User: The target is dihydroneopterin aldolase from an uncultured Sulfurovum species: MTIHIEALTFECIIGILDFERITAQKVVISLQIDYEYVNNNFINYADIISLVERDMIKNKYLLLETALNNLASKLLLEYSQIQTLQLKIMKPDIISNAKVSLSHTFTSK

The starting binder is a nanobody: QVQLQESGGGLVQAGGSLRLSCAASGNIFNVLASGWYRQAPGKEREFVAGITSDGSTNYADSVKGRFTISRDNAKNTVYLQMNSLKPEDTAVYYCAVLEPDEDNPDSWTLYWGQGTQVTVSS

Predicted structure:
Amino acid sequence: MTIHIEALTFECIIGILDFERITAQKVVISLQIDYEYVNNNFINYADIISLVERDMIKNKYLLLETALNNLASKLLLEYSQIQTLQLKIMKPDIISNAKVSLSHTFTSK
Amino acid sequence: QVQLQESGGGLVQAGGSLRLSCAASGNIFNVLASGWYRQAPGKEREFVAGITSDGSTNYADSVKGRFTISRDNAKNTVYLQMNSLKPEDTAVYYCAVLEPDEDNPDSWTLYWGQGTQVTVSS
């Protein structure tokens, strides 16, 4: 089974620039979650969204690399039925003429 | 590869405390995250608490405020401090560690311990 969460949008503190440390900015997050669905063992996508949003807001990440790795670690720990996680974090407003994002694919055995 | 051994389980009265330990040994090079899980009789295994390599923690709602996960990197040991225990906390507790595969650092493996019984009497 695959969960698609597209364009999850909220504001949070993220980035290394001085203004980024004190001013929330828009982030746009996409997730694709391949998981094993057996014996009614589903994943509630609303719980995934809540985890991601709370984690990003609470931790005020400096680097997108750190945010990707920590979110992935928490999701793979909490949802052991996840087989593959694709995660993308976009900072759409940080550069006036480009949309900047970082993504990574995590596989669990 | 990675070997995990839980300890510190036992019988305790409601309102009491226990501290679980999970010692990791074998070919441990880069633990990305560690977690505690529990399974009560007739129920599925559920997540309890997790800690990432940079020390960020996450807890199930049912244990938040009562349980604390911590890590000692020098000993490769993860702890679960359980306070204000309730009969509903009775379960087999498992630790797990998340580590990158040697052959593919983008592939991560979750290694499981054998479990330790926690019984909370009313």

Where does it sit?

Reply: Numbering each chain sequentially, its CDRs and framework cover the target's helical stretch from N69 to E78, while CDR3 lies along the target's H104 to K109 strand. All structures and binding changes here are computed predictions of each variant's interface, not measurements.

User: In the binder's CDR3, L98 rests on target S73, and L110 grazes target L77 and S80. What does L98F+L110Y do to affinity?

Reply: It lowers predicted affinity sharply, leaving no reliable pose. Either ring may be too bulky here.

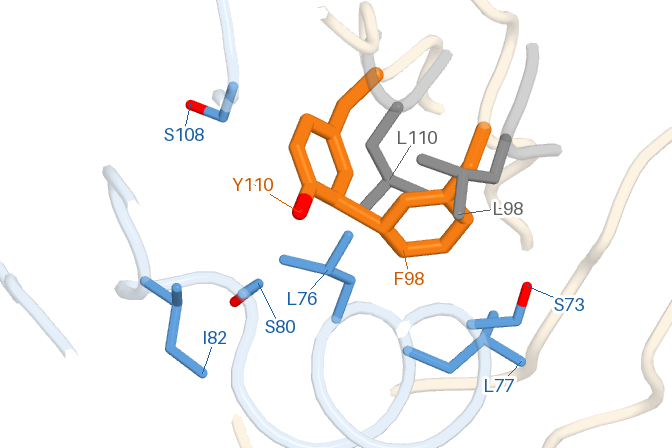
L98F+L110Y near target S73, L77 and S80, with old side chains gray, new ones orange and target residues blue. Only one of the repeated predictions is pictured each time, with dashes for its possible hydrogen bonds; some don't hold up in repeat predictions, and the text doesn't count them.

User: CDR2's G50 grazes target L77, and its D54 hydrogen-bonds to target N70. Suppose G50Y+D54S+L98D were introduced. What would happen?

Reply: Binding would probably weaken greatly, and no dependable pose emerges. Crowding at binder position 50 or a buried charge at 98 could be responsible.

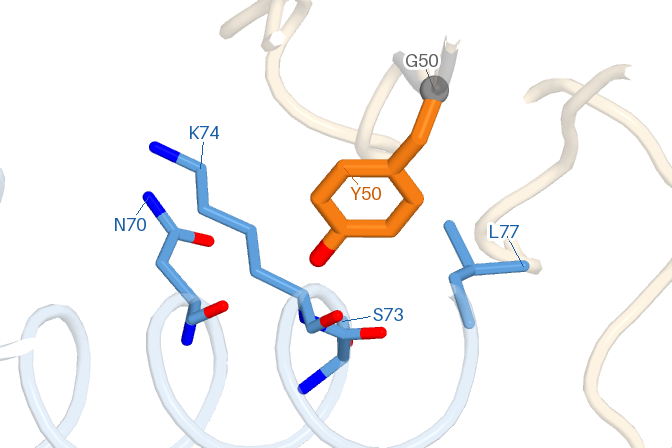
G50Y overlaid on the earlier pose, near target S73, K74 and L77.

User: CDR1's S34 skims target L77. CDR3's W108 lies against target A72, S73, L76 and F106. Does binding survive S34I+W108T intact?

Reply: Yes, predicted binding is about level, and the starting design stays. Binder T108 loses the ring's packing but keeps the backbone hydrogen bonds to target T107 and K109, while binder L98 reaches target L76. That backbone pairing may matter more than the ring.

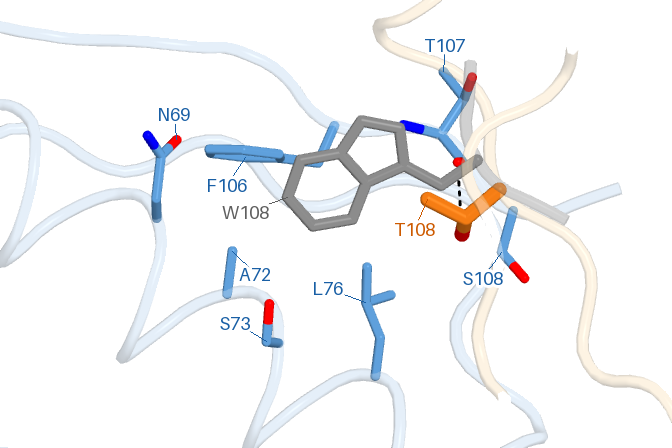
W108T beside target A72, S73, L76 and F106.

User: CDR2's T52 sits against target N70 and K74. After S34A+T52I+D54T, how well does the nanobody bind?

Reply: Probably better, making this the running best. Binder I52 adds target S73 to its contacts, though T54 gives up the bond to target N70. Binder L98 gains target L76 and L77, and L110 gains target S80. Broader packing may explain it, but no single edit can be credited.

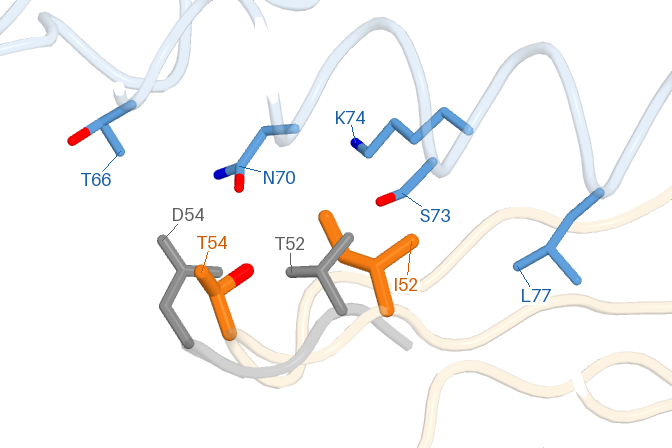
T52I+D54T near target N70, S73 and K74.

User: CDR1's A33 lightly touches target L77, as CDR3's T109 does target K109. Is A33Y+T109E predicted to be the better binder?

Reply: No, it is predicted far worse, without a credible pose. Glutamate could suit a nearby lysine, so I suspect the tyrosine's bulk, though this pair cannot settle that.

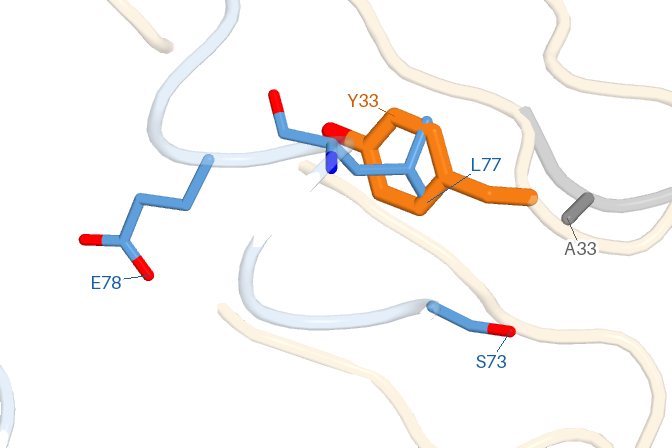
A33Y overlaid on the earlier pose, near target S73, L77 and E78.

User: Binder T54 grazes target N70. CDR3's D106 hydrogen-bonds to target H104 and to the backbone of target T107. Is T54N+D106S predicted to strengthen or weaken binding?

Reply: To strengthen it, and both edits join the running best. Binder S106 keeps the H104 bond and backbone pairing, N54 brushes target N59 and N70, and A33 settles against target L77. Binder L98 and L110 lose some packing, so the contacts offer no clear explanation.

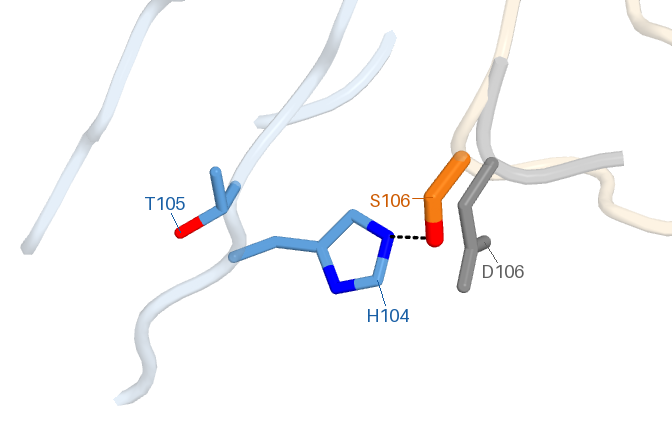
D106S beside target H104 and T105.

User: With binder S106 now bonded to target H104, what does S106F do to affinity?

Reply: It lowers predicted affinity. The ring lies against target H104 and F106, and backbone pairing persists, but the H104 hydrogen bond goes. Added packing apparently cannot replace it.

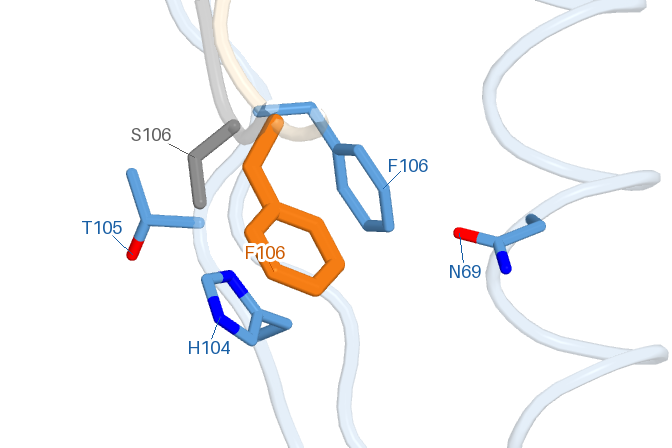
S106F near target H104, T105 and F106.

User: Binder I52 contacts target N70, S73 and K74. Suppose I52E were introduced?

Reply: Binding would probably weaken. Glutamate hydrogen-bonds to target S73 and still lies against K74, but loses N70 and forms no salt bridge. Partly burying a charge may cost more than the bond returns.

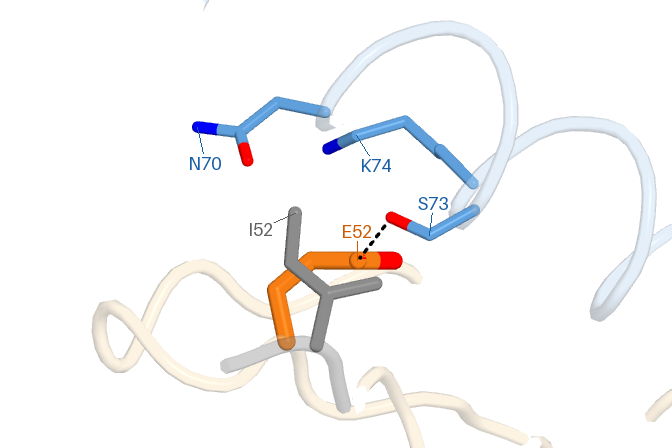
I52E beside target N70, S73 and K74.

User: Back at binder S106, the partner of target H104, does binding survive S106R intact?

Reply: No, it is predicted to weaken. Arginine keeps the backbone pairing but rests against H104 without hydrogen-bonding. Aspartate and serine both made that bond, suggesting a preference for short polar side chains.

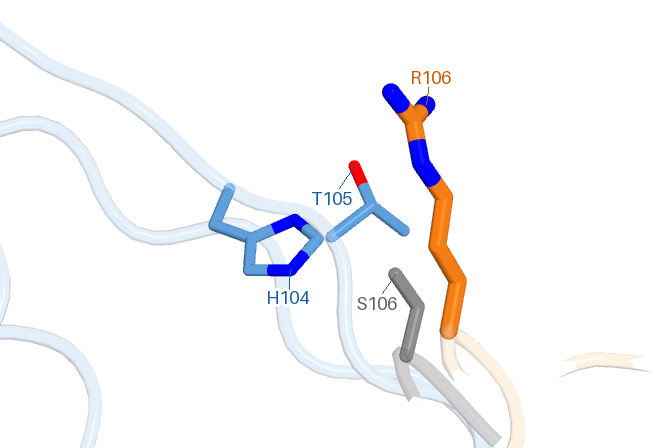
S106R beside target H104 and T105.

User: Binder A33 now nestles against target L77. After A33Y alone, how well does the nanobody bind?

Reply: Probably far less well, with no trustworthy pose. Tyrosine is thus sufficient for a predicted collapse, likely because the space beside L77 is too small for a ring.

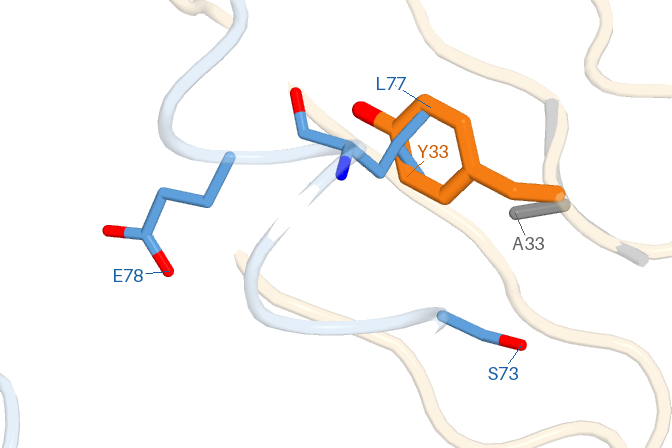
A33Y alone, overlaid on the earlier pose near target S73, L77 and E78.

User: CDR3's S107 hydrogen-bonds to target T107. Is S107D predicted to be the better binder?

Reply: No, it is predicted worse. Aspartate touches T107 without that bond, and neighbouring binder S106 loses its bonds to target H104 and T107. The edit seems to disturb the loop's alignment with the strand.

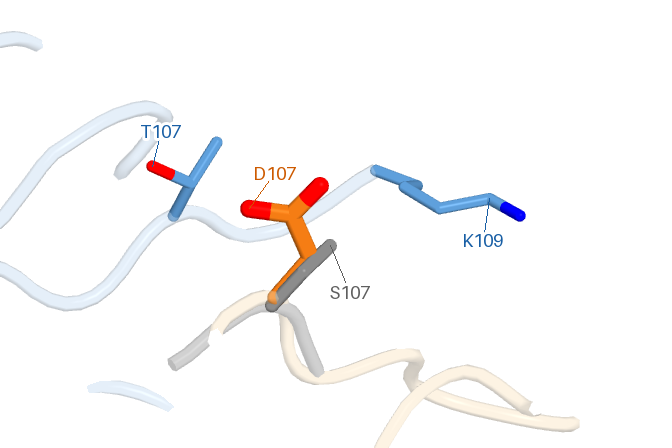
S107D near target T107 and K109.

User: CDR2's N58 hydrogen-bonds to target E78, while binder N54 and T109 make only glancing contacts. Is N54D+N58D+T109I predicted to strengthen or weaken binding?

Reply: To weaken it. Binder D54 regains the bond to target N70, but D58 puts a negative charge beside target E78. Binder S56 and S106 also lose their bonds to target K74 and H104. Repulsion is a plausible cause, though not isolated.

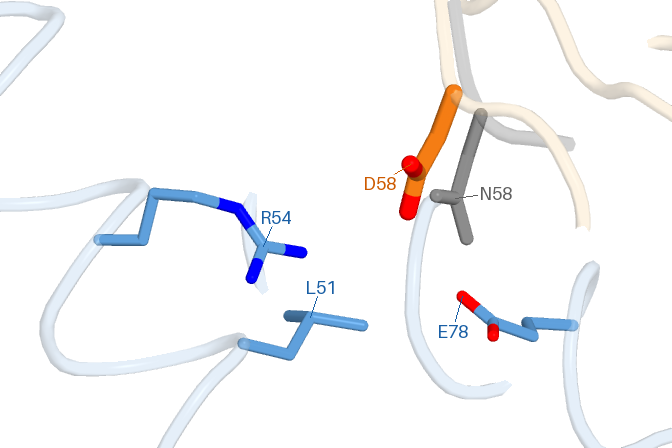
N58D near target L51, R54 and E78.

User: CDR2's S56 hydrogen-bonds to target K74. What does S56Y do to affinity?

Reply: It lowers predicted affinity steeply. Tyrosine hardly reaches K74, and binder S107 loses its bond to target T107. Serine's short reach probably places a hydroxyl where the lysine can use it.

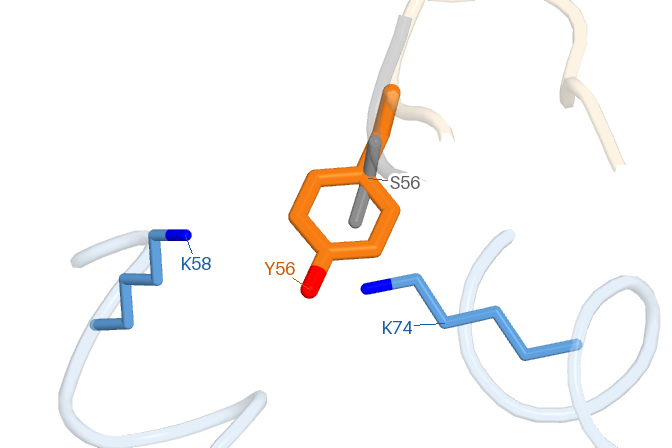
S56Y near target K58 and K74.

User: CDR2's I51 skims target L77, and binder L98 now lightly touches target S73, L76 and L77. Suppose I51G+L98F were introduced?

Reply: Binding would probably weaken drastically, and no reliable pose remains. Glycine may loosen the nanobody's fold, or phenylalanine may crowd the helix. Both variants containing L98F fare badly, but each carries another edit.

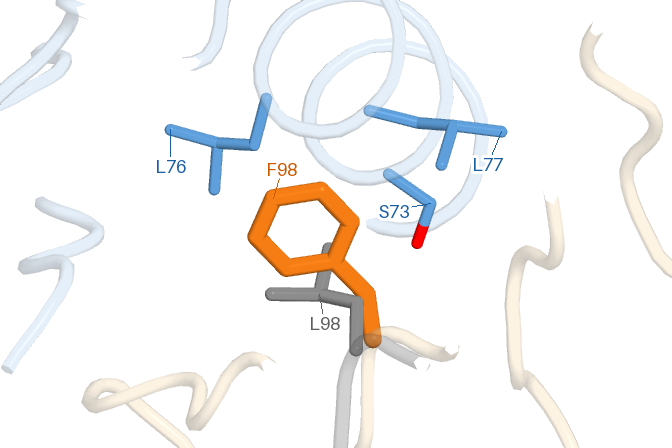
L98F beside target S73, L76 and L77.

User: Binder I52 still lies against target N70, S73 and K74. Does binding survive I52Y intact?

Reply: Yes, it is predicted to improve, and Y52 joins the running best. The tyrosine leaves N70, spans target S73, K74, L77 and E78, and hydrogen-bonds to E78. Binder framework residue Y37 gains bonds to the backbone of target E78 and S80. A neutral ring with a polar tip seems to suit this partly greasy, partly charged surface.

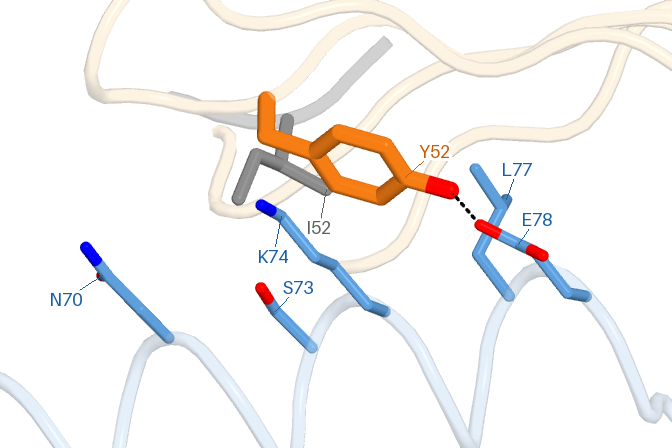
I52Y near target S73, K74, L77 and E78.

User: CDR1's G35 grazes target L77, binder N58 bonds to target E78, and CDR3's D101 forms a salt bridge with target K109. After G35S+N58T+D101N, how well does the nanobody bind?

Reply: Probably much less well. Binder T58 keeps the E78 bond, but N101 loses the salt bridge. Binder S35 presses on target L77 as framework F47 loses it, and binder Y52 and N54 lose contacts with target S73 and N59, respectively. Lost charge pairing or crowding could each contribute.

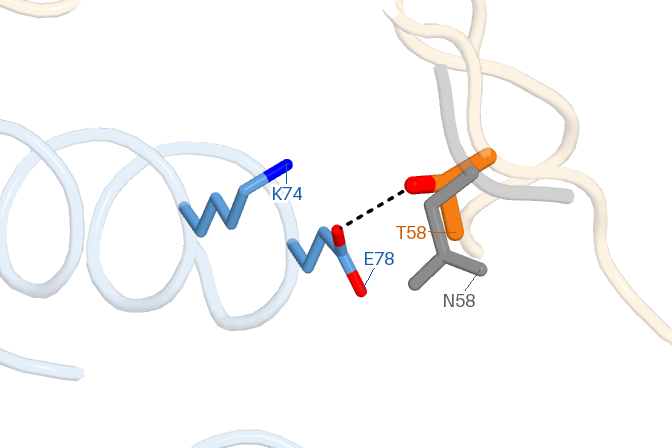
N58T near target K74 and E78.

User: Which design is best overall?

Reply: The one carrying S34A+T52Y+D54N+D106S relative to the start, predicted to bind far better and with a confidently modelled interface: QVQLQESGGGLVQAGGSLRLSCAASGNIFNVLAAGWYRQAPGKEREFVAGIYSNGSTNYADSVKGRFTISRDNAKNTVYLQMNSLKPEDTAVYYCAVLEPDEDNPSSWTLYWGQGTQVTVSS

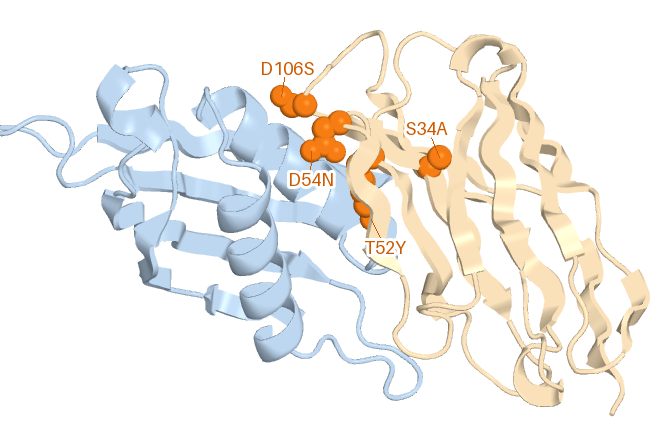
The final complex, with the target pale blue, the binder pale orange and changed side chains as orange spheres.

User: What does this target want from a binder?

Reply: On the helix, the predictions favor enclosing target L77 with the binder's small A33 and aromatic Y37, F47 and Y52, with L98 alongside on target S73. They favor compact, neutral hydrogen-bond partners in binder S56 for target K74 and N58 for target E78.

On the strand, they favor backbone pairing through binder positions 106 and 108, with serines at 106 and 107 bonding to target H104 and T107. Binder W108 adds packing but appears replaceable, at least alongside S34I.

They disfavor tyrosine at binder positions 33 and 56, large side chains at 106, and acids at 52 and 107. With less certainty, since those edits came in groups, they also argue against replacing binder L98, placing an acid beside target E78, or giving up binder D101's salt bridge to target K109.